Designing a nanobody against a DUF956 family protein

Our starting design was a nanobody that sat against a DUF956 family protein from Lentilactobacillus mainly through its third binding loop, CDR3. The structures, and every effect on binding, came from computation rather than experiment.

The target: MNKLLKFQTHNPLNQFVEKQVNANLFVNQLTAMAGSLTLGNTGVEFERQFKNGFIQIPYSEIKSVEVQIIFKKFYRGIFIETNEGQRFNFVTSKTKDLVHVFNRKLPSGKVKRYVHKKKARQ

The starting nanobody: QVQLVESGGGLVQAGGSLRLSCVVSGSLFGAVGMGWYRQAPGKQRELVAAITTDGTTDYVDSVKGRFTISKDNAKKTVYLQMNSLKPEDTADYFCNLKFGKRVIFLVWGQGTQVTVSS

Folding the sequences together gives this model.
């Protein structure tokens, strides 16, 4: 609780950039937030276009990366699920490039194809 | 999507008071706390006050006793009551929301300017 004063800012996650792409973030909605998605030596960073939002995801906190493929051939984007239970959907034309980086950075089995579940009435 | 809009800034004489407001639109699910930050020209953005979702507050020493952070959950609004203002308090004031502990998700507002004249 007394650590709230260290709430001030966040340190950069990465010292070295491996890939940086433009991406749209979708969070539980069809509404997109445009920004810059960076994969670096330590993890994933996303900065919204007008610097009014920021995400940092260490690779060690990634539970899974699910790759969205539509019409059996178009790589739309990814879902990142974290150990804390957050889920981020990043949409970009550079999805294949991101997958190559994730395959190098993450343990085997964490990168998988997104399987769209039929909506149950729940 | 979460958006923050600050208001209540302005020009005030030293010794005066202002109340800043930060209205949150969108879901607060997963939020761990809110903060007020300020940034003077040429300086880094610094924390001024923070409040957790359970209502615990904390302040930087330079504003203790003068500033009070509070929230109204029904209005999704965070306040900063600023009393006994000094010229050194002149800055852009920003609110933010922090989600997550090890996975950081921060949302910032656009800021509101406070100018304290002597």
């Amino acid at each position: 609780m007394n650590k709230l004063l260290k709430f001030q800012t966040h340190n950069p996650l990465n010292q070295f950039v491996e890939k940086q792409v433009n991406a749209n973030l979708f969070v539980n909605q069809l509404t997109a937030m445009a920004g810059s998605l960076t994969l670096g030596n330590t993890g994933v960073e996303f900065e919204r276009q007008f610097k009014n939002g920021f995400i940092q995801i260490p690779y060690s906190e990634i539970k899974s990366v699910e790759v969205q493929i539509i019409f059996k051939k178009f790589y739309r984007g990814i879902f990142i699920e974290t150990n804390e239970g957050q889920r981020f959907n990043f949409v970009t034309s550079k999805t294949k490039d991101l997958v190559h980086v994730f395959n190098r950075k993450l343990p085997s089995g964490k990168v998988k194809r997104y399987v769209h579940k039929k909506k149950a009435r729940q | 999507q979460v958006q923050l809009v600050e208001s209540g800034g302005g020009l005030v004489q030293a010794g005066g008071s202002l109340r800043l407001s930060c209205v949150v639109s969108g879901s607060l699910f997963g939020a761990v706390g809110m903060g007020w930050y300020r940034q003077a020209p040429g300086k880094q953005r610094e924390l001024v006050a923070a409040i957790t979702t359970d209502g615990t507050t904390d302040y930087v020493d330079s504003v203790k006793g003068r500033f009070t952070i509070s929230k109204d959950n029904a209005k999704k609004t965070v306040y900063l009551q600023m009393n006994s203002l000094k010229p050194e308090d002149t800055a852009d004031y920003f609110c933010n929301l922090k989600f997550g502990k090890r996975v950081i998700f921060l949302v910032w507002g656009q800021g509101t300017q406070v100018t304290v004249s002597s």

Residues are numbered sequentially along each chain, not by an antibody scheme. The binder's Ile104, Leu106 and Trp108 paired backbone to backbone with target Gln56, Phe54 and Asn52, along a strand and its adjoining loop. Binder Val103 and Phe105 rested against target Ile57 and Ile55, respectively, while binder Arg102 formed a salt bridge with target Glu61. Nearby, the target's N-terminal helix presented Leu4 to binder Asp58 and Phe7 to binder Lys98. Each trial modified the best design so far, which we'll call the template.

1. N96M, in CDR3, was predicted to be beneficial. Asparagine had only grazed target Phe7, whereas methionine settled against it, and binder Trp108 gained contact with target Phe54. A flexible, nonpolar side chain probably suited the aromatic ring better than an amide. Met96 entered the template.

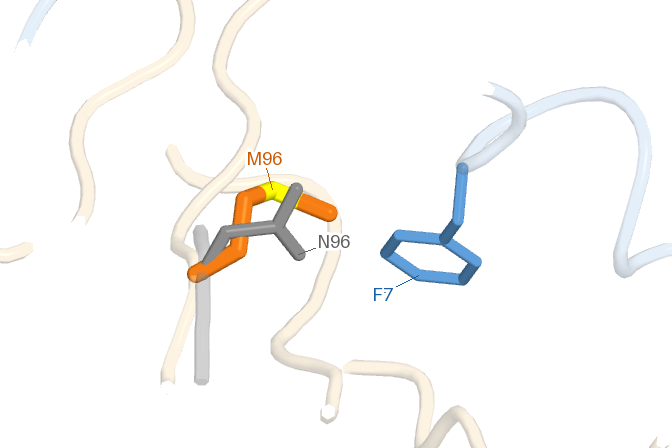
N96M beside target Phe7, with the old side chain gray, the new one orange and the target blue. These views use one predicted model apiece and draw its polar contacts as dashes; the discussion ignores those that don't recur across predictions.

2. Y59R in CDR2 and L106I in CDR3 were together predicted to be neutral. Position 59 stayed at the fringe of target Leu4. Isoleucine preserved leucine's backbone hydrogen bond and packing with target Phe54, although binder Trp108 lost touch with that residue. Neither substitution was kept.

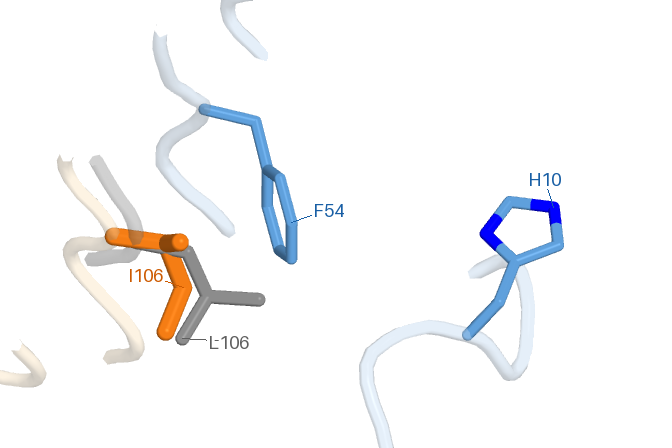
L106I with target His10 and Phe54.

3. L106F left predicted affinity about the same. The ring made the same kinds of contact with target Phe54 as leucine, suggesting that extra bulk added little. Elsewhere, gains such as a salt bridge from binder Arg102 to target Glu84 came with a lost contact at target Phe88. Leucine stayed.

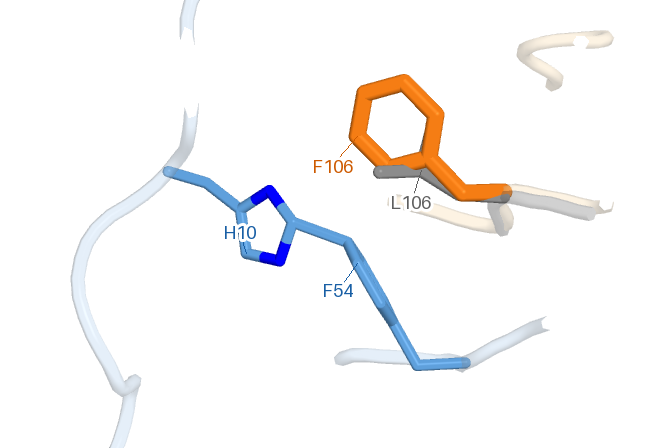
L106F with target His10 and Phe54.

4. V103E and L106W, both in CDR3, brought a large predicted loss. The variant could not be placed reliably, so its contacts were unknown. Val103 had nestled among target Ile57, Phe88 and Glu61, where a carboxylate might suffer burial and repulsion, but the bulky tryptophan could also have been responsible. Both were dropped.

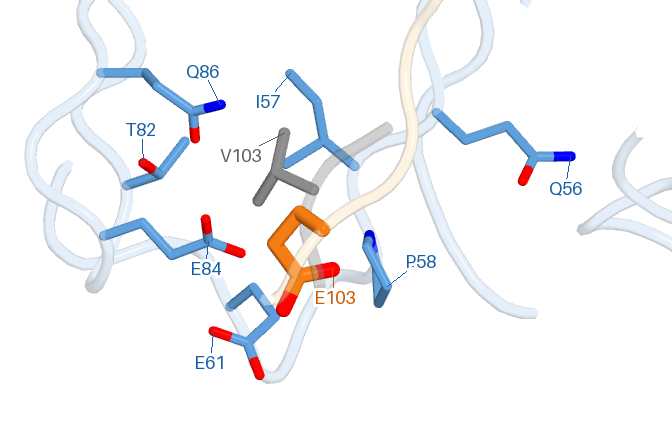
V103E laid onto the template's pose, near target Ile57, Glu61, Thr82 and Gln86.

5. D58K, in CDR2, was predicted to be neutral. Aspartate had leaned on target Leu4, while lysine found no lasting partner. Since reversing the charge mattered so little, the aspartate was probably contributing little itself. The template was unchanged.

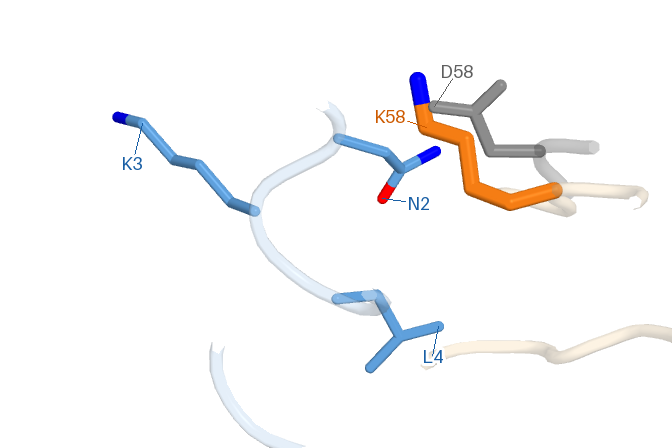
D58K near target Asn2, Lys3 and Leu4.

6. With T52V and D58E, both in CDR2, predicted affinity hardly moved. Glutamate maintained the contact with target Leu4. Valine gave up threonine's contact with target Phe7, while binder Tyr37 gained one, perhaps in compensation. Neither was retained.

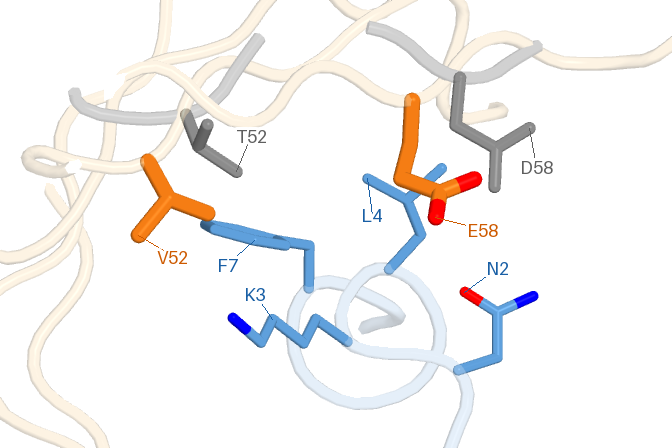
T52V and D58E near target Lys3, Leu4 and Phe7.

7. I104M, in CDR3, was predicted to stabilize the complex. Isoleucine had offered only a backbone hydrogen bond to target Gln56; methionine kept it and laid its side chain against target Phe7, Phe54 and Gln56. Its longer reach plausibly explained the gain. The binder's N-terminus also engaged, with Gln1 and Val2 hydrogen bonding to target Thr31 and Gln29. Met104 was carried forward.

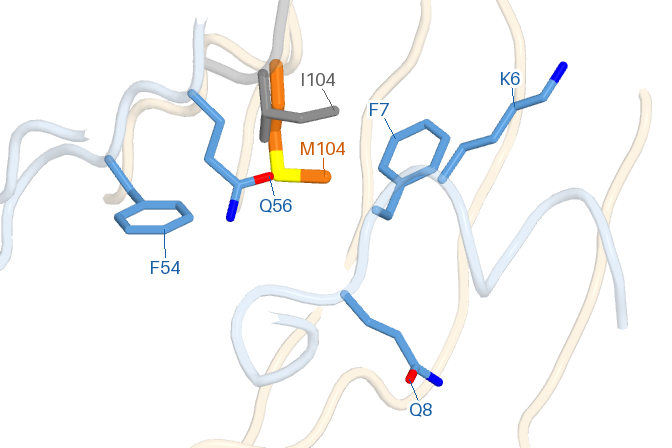
I104M among target Phe7, Phe54 and Gln56.

8. D58V and K98R together increased predicted affinity. Valine touched target Lys3 as well as Leu4. In CDR3, arginine retained lysine's contact with target Phe7, and also lay against target Lys6 and hydrogen bonded to its backbone. Both thus engaged more of the helix, though this trial could not divide the credit. Both joined the template.

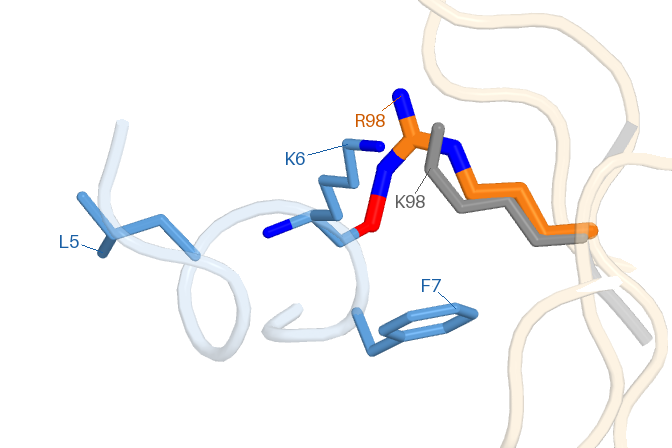
K98R beside target Leu5, Lys6 and Phe7.

9. V58L made no appreciable difference to predicted affinity. Leucine held on to target Leu4 and exchanged target Lys3 for Phe7, so either aliphatic side chain seemed to suit this face of the helix. Valine remained.

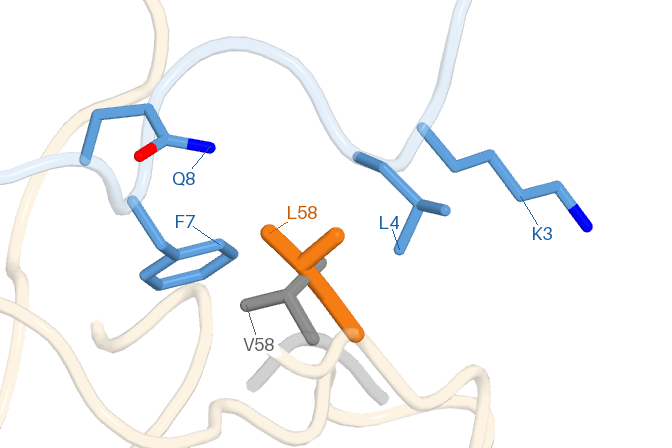
V58L with target Lys3, Leu4 and Phe7.

10. R98E was predicted to be strongly deleterious. Glutamate lost arginine's contacts with target Lys6 and Phe7, and the binder shifted, letting go of target Gln29 at two binder positions, Val2 and Phe99. A carboxylate cannot donate a hydrogen bond to a backbone carbonyl, which may have been part of the cause. Arg98 stayed.

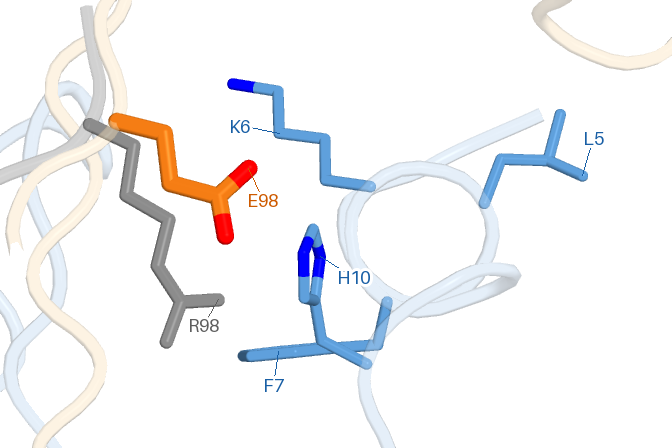
R98E near target Lys6, Phe7 and His10.

11. T56S in CDR2 and F105Y in CDR3 sharply lowered predicted affinity. Serine kept the contact with target Lys3 and added a hydrogen bond. Tyrosine still met target Ile55 and Phe88, but lost phenylalanine's contacts with the target loop at Val27, Gln29 and Leu30, and the binder's N-terminal hydrogen bonds went too. The added hydroxyl may have fitted this largely nonpolar site poorly, though it was not tested alone. The pair was discarded.

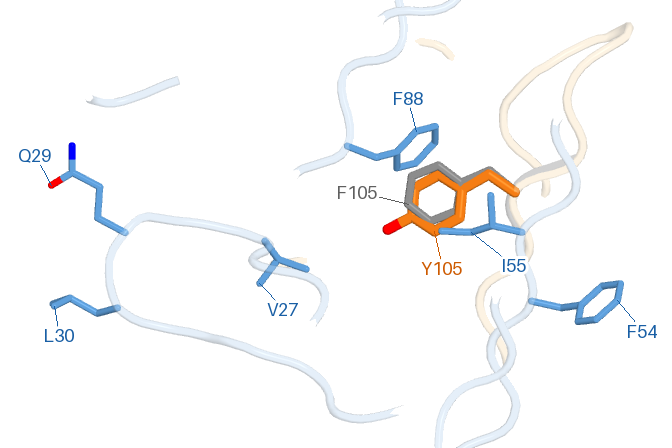
F105Y among target Val27, Gln29, Leu30, Ile55 and Phe88.

12. K101N and M104T, both in CDR3, were predicted to destabilize the complex. Each kept its backbone bond and added a hydrogen bond, asparagine to target Lys6 and threonine to target Gln56. But threonine touched target His10 in place of Phe54, and contacts with target Gln29 were lost elsewhere. The new polar bonds apparently did not make up for this, and the template stood.

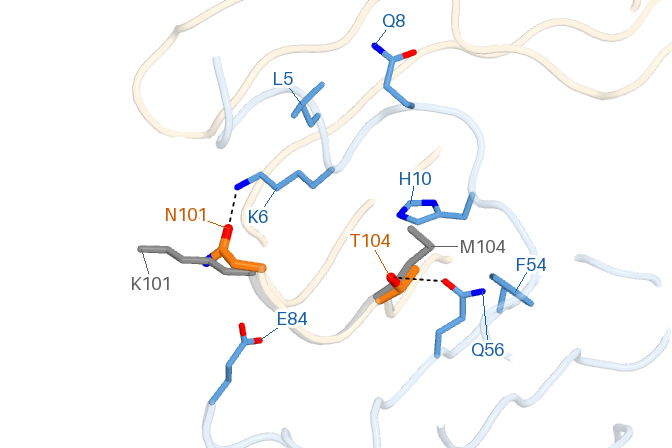
K101N and M104T with target Lys6, Phe54, Gln56 and Glu84.

13. For R98K with F99Y, predicted affinity was far lower. Lysine still bonded to the backbone of target Lys6 and touched Phe7, but no longer lay against Lys6. Tyrosine lost phenylalanine's contact with target Gln29 and only brushed target Gln86, while binder Phe105 slipped off target Gln29 and Leu30. Either substitution could have contributed, and neither was kept.

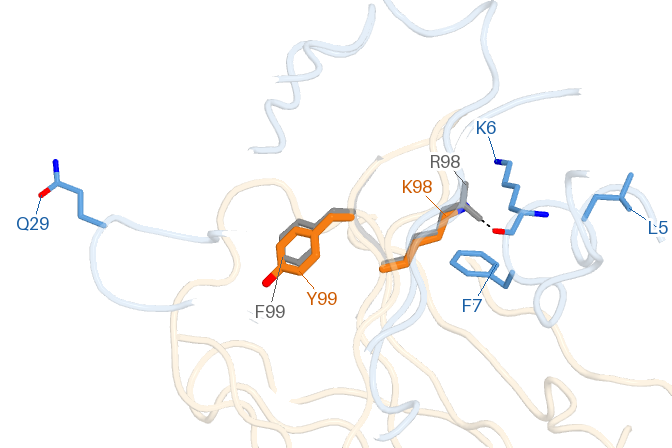
R98K and F99Y with target Lys6, Phe7 and Gln29.

14. R98N produced a large predicted loss. Asparagine scarcely reached target Lys6, giving up both the backbone hydrogen bond and the contact with target Phe7, and the binder's N-terminus lost its bonds. Polarity without length seemed insufficient here, and arginine remained.

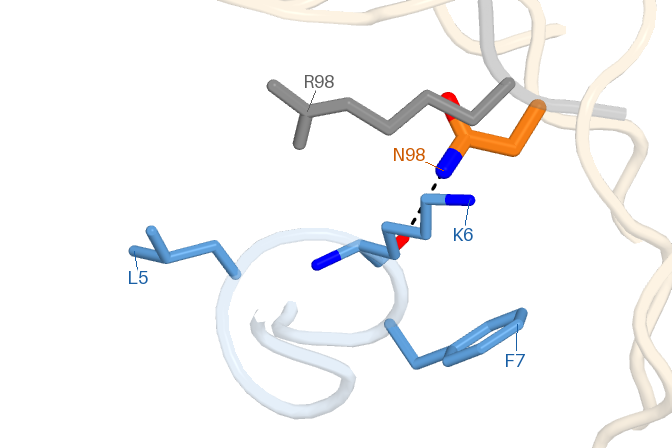
R98N beside target Leu5, Lys6 and Phe7.

15. V107T, in CDR3, was predicted to destabilize the complex greatly. Valine had rested on target Leu30; threonine, similar in shape, instead hydrogen bonded to target Arg48 and the Asn52 backbone. The binder's N-terminal bonds to target Gln29 and Thr31 disappeared, suggesting that the nonpolar contact had helped hold that loop close. Valine was retained.

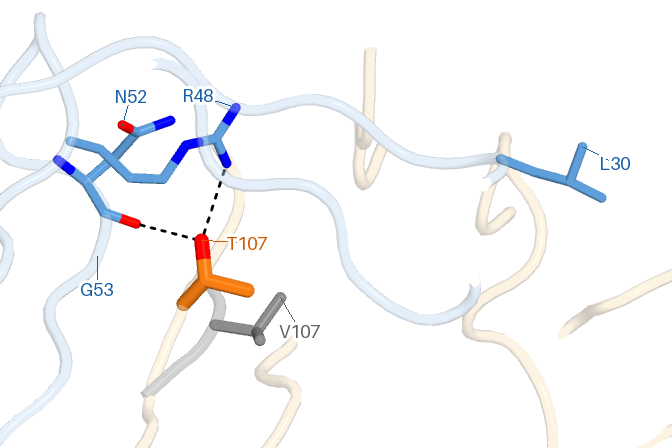
V107T with target Leu30, Arg48 and Asn52.

16. L106Y decreased predicted affinity steeply. Tyrosine preserved both interactions with target Phe54 and touched target His10 instead of Thr9. Elsewhere, binder Arg98 lost target Phe7, and the N-terminal hydrogen bonds broke. Phenylalanine had been tolerated in an earlier template, so the hydroxyl was a suspect, but the local contacts did not explain so large an effect. Leucine stayed.

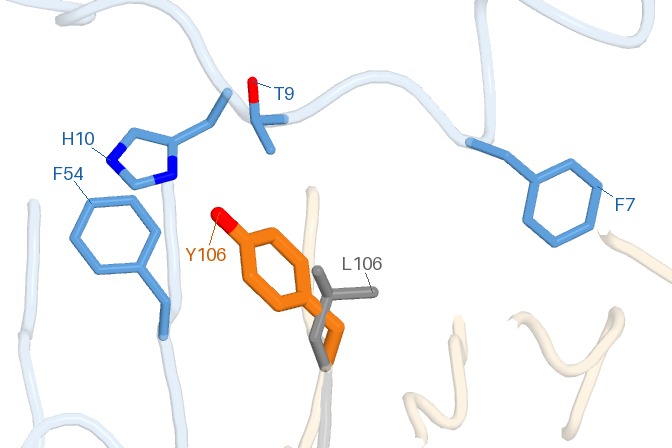
L106Y among target Phe7, Thr9, His10 and Phe54.

17. A31V in CDR1 and K101E in CDR3 gave a predicted gain. Binder position 31 had no persistent target contact before or after. Glutamate kept the backbone hydrogen bond to target Glu84 and added a salt bridge with target Lys6. That charge pairing was the likelier cause, although it was not isolated. Both substitutions entered the template.

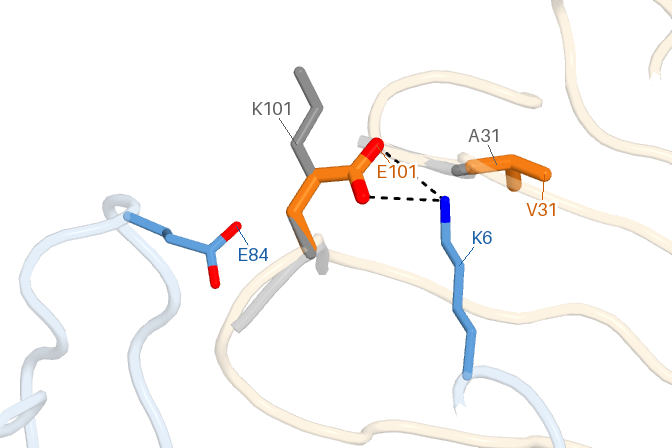
A31V and K101E, with target Lys6 and Glu84.

18. V58D was predicted to be deleterious. Restoring aspartate kept the contact with target Leu4 but lost target Lys3, and binder Gln1 lost contact with target Gln29. This single reversal suggested that valine helped in its own right, probably by offering the helix a nonpolar surface. Val58 stayed.

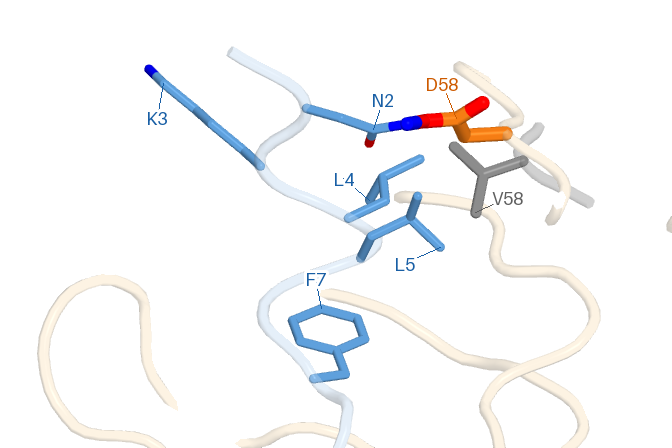
V58D near target Lys3, Leu4 and Phe7.

The best design was therefore that of trial 17, carrying A31V, D58V, N96M, K98R, K101E and I104M. Its predicted affinity was far higher than the starting design's, and its interface was modelled with confidence.

The final nanobody: QVQLVESGGGLVQAGGSLRLSCVVSGSLFGVVGMGWYRQAPGKQRELVAAITTDGTTVYVDSVKGRFTISKDNAKKTVYLQMNSLKPEDTADYFCMLRFGERVMFLVWGQGTQVTVSS

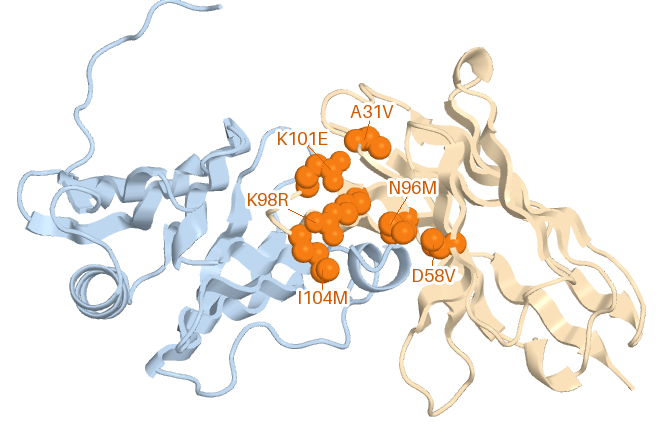
The final complex, with the target pale blue, the binder pale orange and the substituted side chains as orange spheres.

So what did this target want? The predictions favored a CDR3 paired with the target's strand through the backbones of binder positions 104, 106 and 108, with nonpolar side chains alongside: Val103 at target Ile57, Met104 at target Phe54, and Phe105 and Val107 at target Leu30. Against the target's helix, they favored methionine at binder position 96, valine or leucine at 58, and a long hydrogen-bond donor, arginine, at 98. Binder Glu101 and Arg102 supplied charges complementary to target Lys6 and Glu61.

The predictions argued against short or acidic residues at binder position 98, aspartate at 58, tyrosine at 106 and threonine at 107. Paired substitutions also cast doubt on more polar residues at 99, 103, 104 and 105. Several variants gained hydrogen bonds yet lost predicted affinity, so the favored approach was to preserve nonpolar packing and the binder's hold on the target loop from Gln29 to Thr31.